A protein surface that mixes nonpolar and charged side chains poses a double problem: a binder must cover the oily patches without stranding the charges away from water. The site considered here, on a VRR-NUC domain-containing protein from Hyphomicrobiales, spread such a mixture over helices and a loop. The binder was a nanobody (VHH). All structures and binding effects were computed, not measured.

Target sequence: MTRRQSESAIQIAVAEFLKLSLPDSVKAFHVPNGGRRDARTGARLKREGVKAGAPDWVLLRQGGACGLIELKTESGNLSGVQREWRDWCGENGVPYAVCRSVGDVQSVLVDWNIPLKGGRVSA

Starting nanobody: QLQLVESGGGLVQAGGSLRLSCTASGSTISMGWFRQGPGKEREFVAVIFLKVGLPYYVDSVKGRFTISRDNAKNTLYLQMNSLKSEDTAVYYCAALKEGDDDYEIYWGKGTRVTVSS

Backbone model:
């Protein structure tokens, strides 16, 4: 039986890929706003400013520019609130992409003109 | 101080094949191949993740390149088939190792691949 790739596995792979690939001039971090929560925890996090549907990854570049990446499994679809985030980003000029693999993320970095880490392997 | 040593580069005719190797001096979390062509920025080629075990490839090499790993030898391979002139580049091995606070990245010195028409 072939092992299915979960969203968590994709998140880990993307985190490792971004660590390998991004130069020091680009910061990237995961927004851990997914997962199952009981109602009390969800209400507290909402009061603390957690936003439904916020994209999984924030990339920050020199000059204050940013890009947002939503990760989905092969079969996953955007939720209503995730579509609202996508549409708002499009209307306001905030780079936004849906990625389903490390390959998709690599393509997005190219589209956004984010260079890969330049290698100095020896002095 | 993880060390990565690449080998297997060389001159090959278009349509030919090469196999690159990269041996790590210790354990790693993930390993991958990147390349830098003449006058170009370094680009991702392929990666294999230890926990997931699945490879990922840049679209331009899918179906032509195969990444694999021999855990017992701490060695990463890249089988490159149906080589094209645009595959000409220095190929770099990269590896992640878990550090105290964050992942640590290690790079090899590279191995040159030249594809002649």
């Amino acid at each position: 039986m072939t092992r299915r790739q979960s969203e968590s596995a994709i998140q880990i792979a993307v985190a490792e890929f971004l660590k390998l690939s991004l130069p020091d001039s680009v910061k990237a971090f995961h927004v851990p706003n997914g997962g199952r929560r009981d109602a009390r925890t969800g209400a507290r996090l909402k009061r603390e400013g957690v936003k439904a549907g916020a994209p999984d990854w924030v990339l920050l570049r020199q000059g204050g520019a940013c890009g947002l990446i939503e990760l989905k499994t092969e079969s996953g679809n955007l939720s209503g609130v995730q579509r609202e985030w996508r549409d708002w980003c499009g209307e306001n000029g905030v780079p936004y992409a849906v990625c389903r693999s490390v390959g998709d993320v690599q393509s997005v970095l190219v589209d956004w003109n984010i260079p890969l880490k330049g290698g100095r392997v020896s002095a | 101080q993880l060390q990565l040593v690449e080998s297997g580069g060389g001159l090959v005719q278009a349509g030919g094949s090469l196999r690159l190797s990269c041996t790590a001096s210790g354990s790693t979390i993930s390993m991958g191949w990147f390349r830098q062509g003449p006058g170009k920025e370094r680009e991702f080629v392929a990666v294999i993740f230890l926990k997931v075990g699945l490879p990922y490839y840049v679209d331009s090499v899918k179906g032509r390149f195969t990444i694999s790993r021999d855990n017992a030898k701490n060695t990463l391979y890249l089988q490159m088939n149906s080589l094209k002139s645009e595959d000409t580049a220095v190929y770099y091995c990269a590896a992640l190792k878990e550090g105290d606070d964050d992942y640590e990245i290690y790079w090899g010195k590279g191995t040159r691949v030249t594809v002649s028409s």

Residues were numbered sequentially along each chain, not by an antibody convention, and belong to the binder unless marked as the target's. The starting nanobody, which could not be placed reliably on the target, served as the first running best.

## Candidate 1

The first changes were F49->H and Y56->R, replacing aromatic residues whose contacts were undefined. Predicted binding went down, and the starting design remained the running best. The candidate had no reliable placement either, so contacts could not explain the difference.

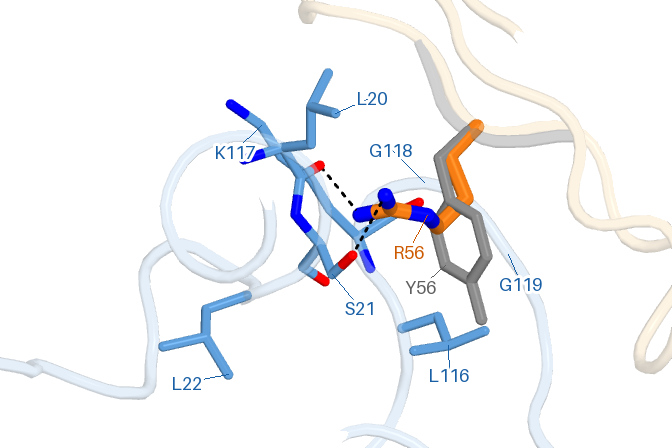
Y56->R near target L20, S21, L22 and L116 to G119, with the old binder laid onto the new pose (old side chain gray, new one orange, target residues blue). Each close-up shows one of several predicted models, with close polar atoms joined by dashes; a bond that most other predictions lack is treated as absent in the text.

## Candidate 2

Next came K51->R and I105->V, again at positions without known partners. With these changes, the complex was predicted to be far more stable, and both were carried forward.

The nanobody now took a defined position. R51 formed a salt bridge with target E16, while V105 grazed target K19, L20 and K117. Arginine's broad guanidinium group may have paired with the carboxylate better than lysine's amine could, but neither change was tested alone.

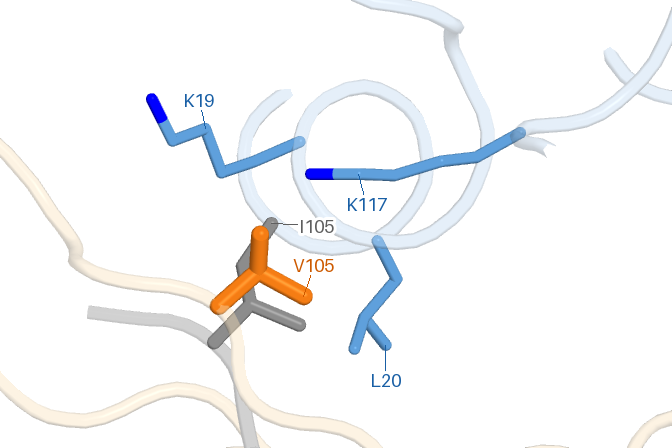
I105->V beside target K19, L20 and K117.

## Candidate 3

R51->K restored lysine where arginine had paired with target E16, and V52->A shortened a residue resting on target A9, I12 and A13. The candidate ranked below the running best in predicted binding and was set aside.

K51 found no lasting partner, A52 only brushed target A9, and W107 lost its contact with target K117. Losing the ion pair, thinning the nonpolar cover on the helix, or both could have accounted for the decline.

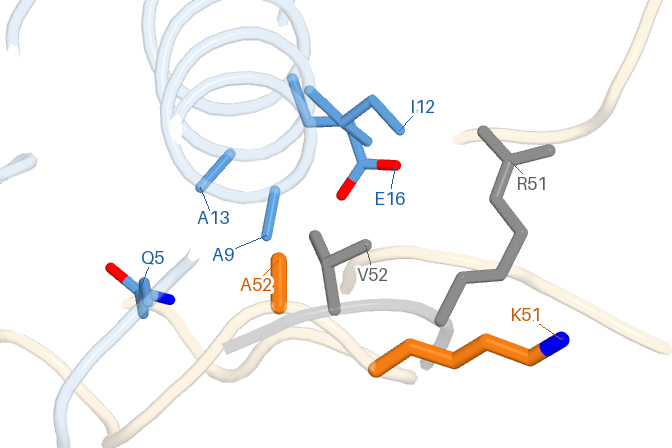
V52->A and R51->K with target Q5, A9, I12, A13 and E16.

## Candidate 4

The single change Y103->H replaced a ring that lay against target E16 and K19. On evaluation, this candidate was predicted to bind far more weakly than the running best and was dropped. Its placement became uncertain. Histidine may have been a poor match beside these charges, though the contacts did not explain so large a loss.

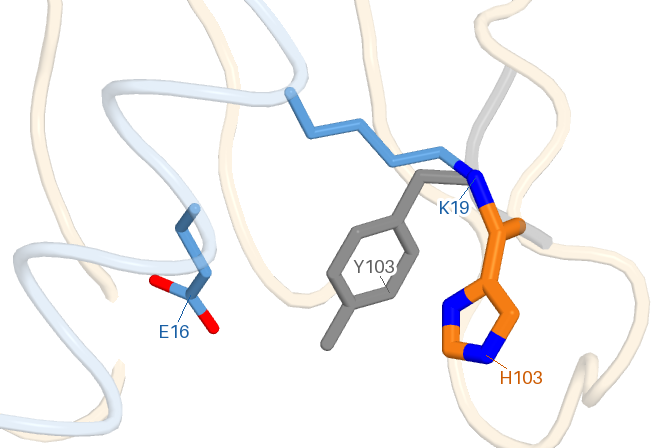
Y103->H beside target E16 and K19.

## Candidate 5

F49->H altered a ring covering target A13, E16 and V102, while D102->N neutralized the binder's salt-bridge partner for target K19. The pair severely compromised predicted affinity and was not kept.

No dependable binding geometry remained. Asparagine resembles aspartate in shape but cannot form an ion pair, and histidine is more polar than phenylalanine. Either difference might have been responsible.

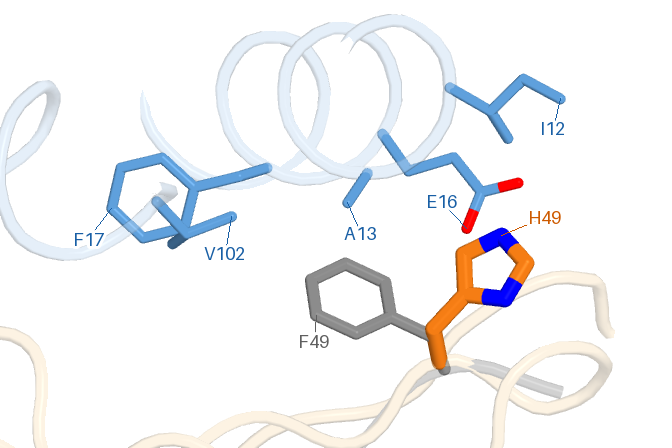
F49->H, laid onto the earlier design's pose, with target I12, A13, E16, F17 and V102.

## Candidate 6

V52->K and L96->D replaced two aliphatic residues. V52 had covered target A9, I12 and A13, and L96 had leaned on target E16, K19 and L20. With both installed, the nanobody was expected to be a far inferior binder and was discarded.

It could no longer be positioned with confidence. Burying charges against nonpolar surface was a plausible cost, and D96 might also have repelled target E16.

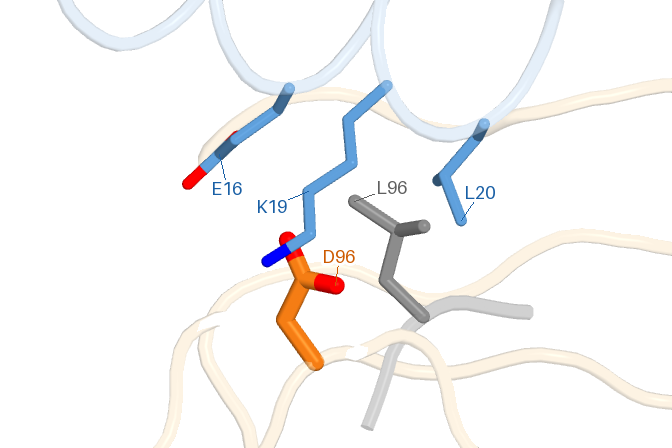
L96->D among target E16, K19 and L20.

## Candidate 7

L96->F alone put an aromatic ring where leucine had met target E16, K19 and L20. Predicted binding fell steeply, so leucine stayed.

The candidate lacked a trustworthy placement. Since phenylalanine is also hydrophobic, the result suggested that size and shape mattered here: a larger, flat ring might not fit the space occupied by a branched chain.

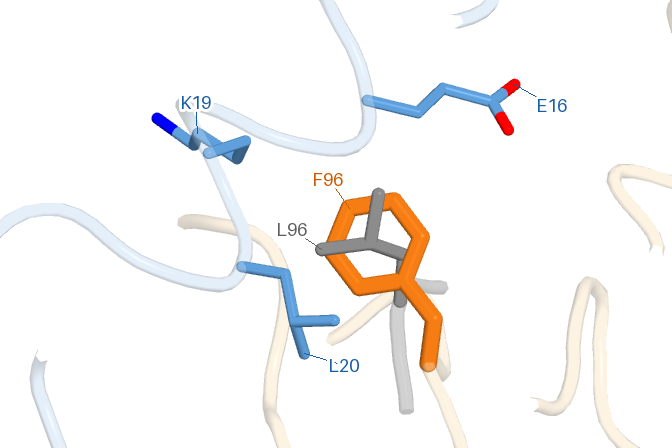
L96->F among target E16, K19 and L20.

## Candidate 8

V52->Y enlarged the residue over target A9, I12 and A13, and G53->Q added a side chain where glycine had skimmed target Q5. In predicted binding the candidate ranked below the running best, which was retained.

Y52 still met target A9 and I12 but not A13, and Q53 held no consistent contact. F44 reached target Q106, and Y56 traded contact with target G103 for a hydrogen bond to target Q5. However, R51 and Y103 both lost their interactions with target E16. The added bulk may have nudged the nanobody out of register.

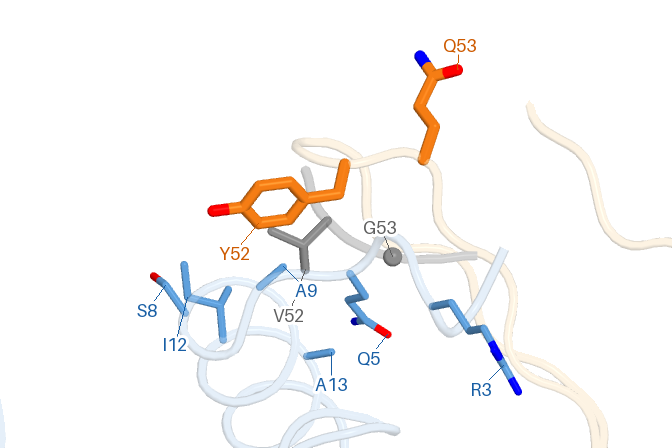
V52->Y and G53->Q with target R3, Q5, S8, A9, I12 and A13.

## Candidate 9

Y56->E substituted a carboxylate for a ring lying on target V102 and G103. With this change the modelled complex was more stable, and the candidate became the running best.

E56 kept the contact with target V102 and hydrogen bonded to the backbone of target G103. Elsewhere, R42 bonded to the backbone of target G118, and F44 met target Q106. Glutamate probably suited this spot because its methylene groups could lie against valine while its tip accepted a hydrogen bond from a backbone amide.

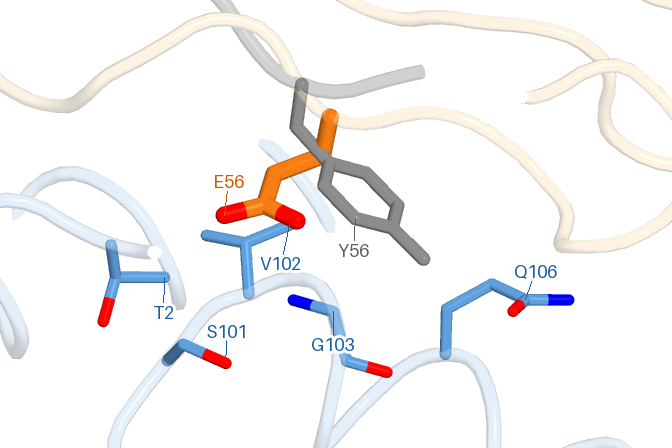
Y56->E with target T2, S101, V102, G103 and Q106.

## Candidate 10

V47->L lengthened a residue that only just reached target F17, L20 and V102, while F49->N removed the ring over target A13, E16 and V102. The candidate was predicted to bind about as strongly as the running best and was not adopted.

L47 pressed against target E16 and F17, and N49 hydrogen bonded to target E16. F34 moved from target S21 to F17, and F44 gained contact with target V102 and a backbone hydrogen bond to target Q106. V52 lost target A9 and A13. Gains and losses apparently balanced, with leucine perhaps compensating for the missing ring.

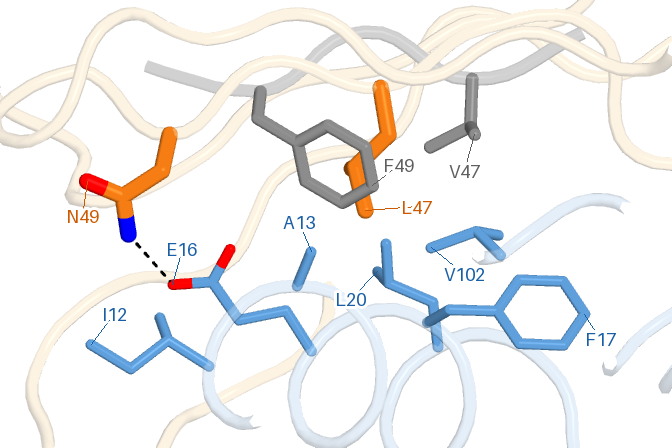
F49->N and V47->L with target I12, A13, E16, F17, L20 and V102.

## Candidate 11

L54->S changed a residue in glancing contact with target Q5, and Y103->V removed the ring against target E16 and K19. The pair greatly boosted predicted affinity, and both changes were carried forward.

S54 had no persistent partner, while the backbone of V103 hydrogen bonded to target K19. At the target's loop, K117 gained packing from F34 and a salt bridge from E41. R42 shifted its hydrogen bond from the backbone of target G118 to that of G119, and E56 lost its bond to target G103. Smaller side chains may have let the nanobody settle toward the loop, although their separate effects were unknown.

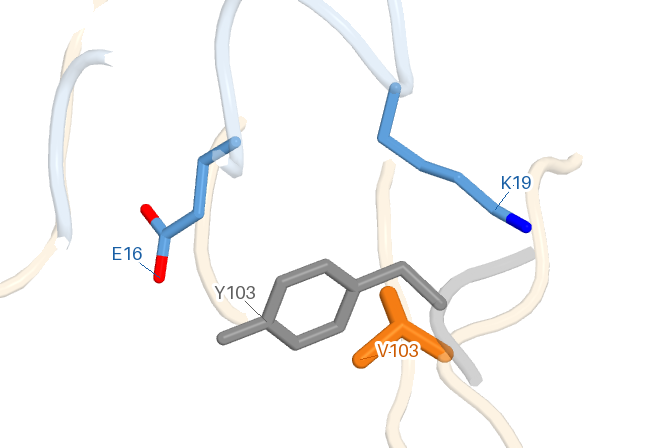
Y103->V beside target E16 and K19.

## Candidate 12

A94->M extended a small residue that scarcely reached target L20. With methionine installed, the nanobody was predicted to be a far inferior binder, and alanine was kept.

No reliable placement survived. A light contact need not mean spare room, and methionine may have crowded either target L20 or the nanobody's own neighboring side chains.

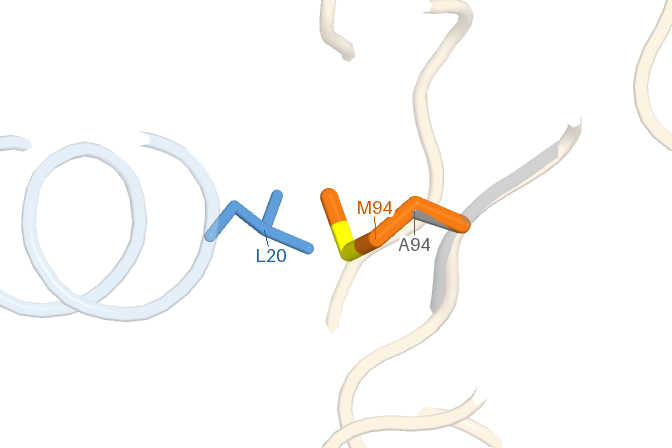
A94->M, laid onto the earlier design's pose, beside target L20.

## Candidate 13

V52->W and A94->Y introduced aromatic rings where valine had covered target A9, I12 and A13 and alanine had brushed target L20. Predicted binding dropped sharply, and neither change was retained.

The binding geometry became uncertain. Crowding was a reasonable inference, consistent with the earlier candidates carrying Y52 or M94, but the loss could not be assigned to either ring.

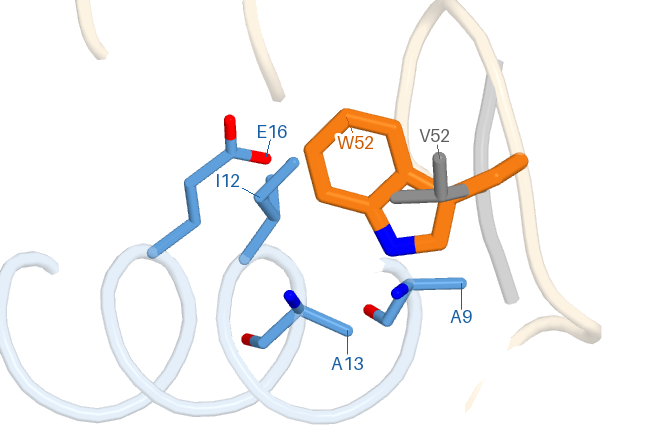
V52->W, laid onto the earlier design's pose, with target A9, I12, A13 and E16.

## Candidate 14

I29->K changed a residue that grazed target E16, and V103->D changed one whose backbone bonded to target K19. With both, the complex was expected to be about as stable as before, so the running best stood.

K29 lay against target E16 and D103 merely skimmed target K19, neither forming a salt bridge. D102 lost its own bridge to target K19, F49 shifted from target E16 to F17, and E56 regained its hydrogen bond to target G103. Placing opposite charges nearby seemed only to exchange some interactions for others.

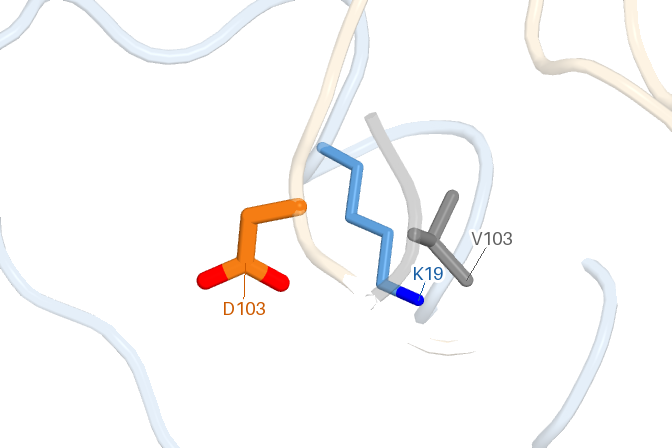
V103->D beside target K19.

## Candidate 15

F49->Y added a hydroxyl to the ring on target A13, E16 and V102, and L96->F again replaced the leucine on target E16, K19 and L20. These changes badly compromised computed affinity and were rejected.

The nanobody had no well-defined position. Because L96->F alone had done likewise in an earlier background, it may have been sufficient here, leaving the hydroxyl's effect unresolved.

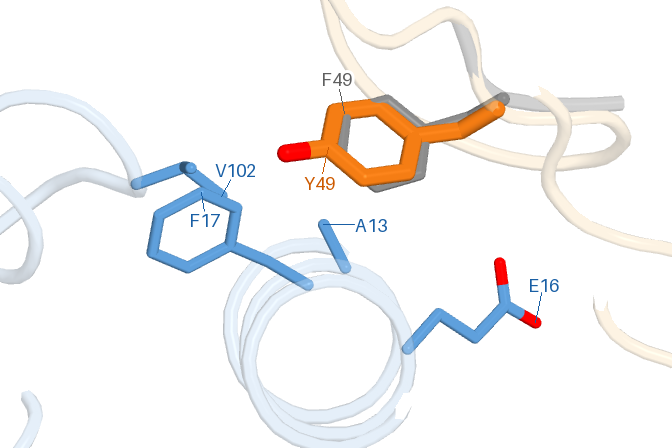
F49->Y, laid onto the earlier design's pose, with target A13, E16, F17 and V102.

## Candidate 16

S30->K replaced a serine hydrogen bonded to target E16, and F49->V shrank the residue covering target A13, E16 and V102. This candidate was predicted to bind far more weakly than the running best and went no further.

Its contacts could not be established. Despite its complementary charge, lysine may have been too long for the serine's place, or valine may have left a gap without offering the hydrogen bond seen with N49.

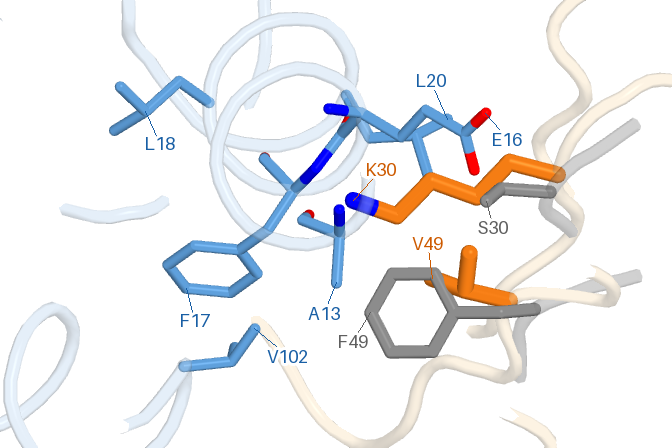
F49->V and S30->K, laid onto the earlier design's pose, with target A13, E16, F17, L18, L20 and V102.

## Candidate 17

E56->Y restored tyrosine where glutamate touched target V102, and L96->E replaced the leucine against target E16, K19 and L20. The pair greatly reduced predicted affinity and was discarded.

Placement again became unreliable. An earlier running best had held a defined position with Y56, so suspicion fell mainly on E96, which would have brought a negative charge close to target E16 and the nonpolar target L20.

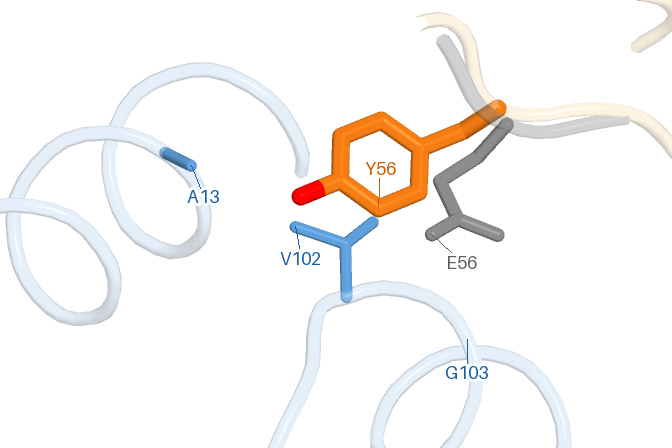
E56->Y, laid onto the earlier design's pose, with target A13, V102 and G103.

## Candidate 18

M31->K changed a residue lightly touching target L20, and F49->Y modified the ring over target A13, E16 and V102. With these installed, the nanobody was expected to be a much poorer binder, and the running best was unchanged.

K31 made no sustained target contact, and Y49 kept target A13 and V102 but lost E16. F34, E41 and R42 all lost their hold on target K117. Either the new charge or the hydroxyl may have shifted the nanobody enough to release the loop.

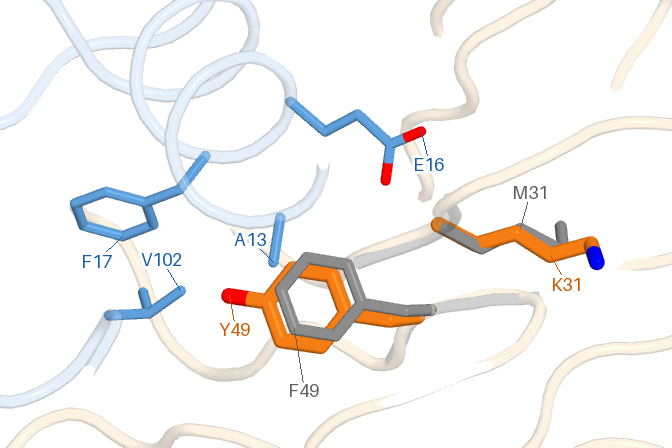
F49->Y and M31->K with target A13, E16, F17 and V102.

## The resulting design

Candidate 11 was the best overall, with far stronger predicted binding than the start and a confidently modelled interface. It carried K51->R, L54->S, Y56->E, Y103->V and I105->V.

Final nanobody: QLQLVESGGGLVQAGGSLRLSCTASGSTISMGWFRQGPGKEREFVAVIFLRVGSPEYVDSVKGRFTISRDNAKNTLYLQMNSLKSEDTAVYYCAALKEGDDDVEVYWGKGTRVTVSS

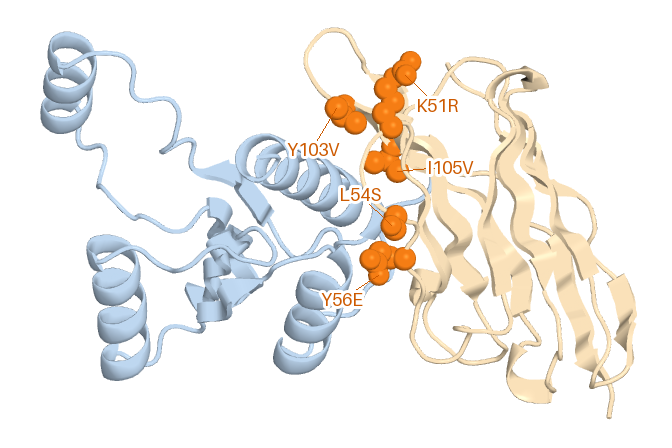
The whole final complex, with the target pale blue, the binder pale orange and side chains that differ from the start as orange spheres.

The predictions favored closely fitted nonpolar side chains over the target's helices: V52 on target A9, I12 and A13, F49 on target A13, E16 and V102, and L96 on target E16, K19 and L20. Asparagine was tolerated at position 49 when accompanied by L47. Beside target V102, glutamate was preferred to tyrosine at position 56, the only gain traced to a single change.

The target's charges were best met by well-placed polar partners. S30 hydrogen bonded to target E16, while D102 and the backbone of V103 held target K19. R51 belonged to a favored pair of changes, although its salt bridge was not among the final design's main contacts. Along the loop, E41 paired with target K117, R42 bonded to the backbone of target K117 and G119, and the aromatic F34, F44 and W107 supplied packing.

The predictions argued most directly against phenylalanine at binder position 96, methionine at 94 and histidine at 103. Paired changes also cautioned against charges at 30, 31, 52 or 96, larger or smaller residues at 52, and neutralizing D102. Overall, they favored a binder that matched the helical surface in size and shape while keeping its polar groups within reach of the charges and the loop.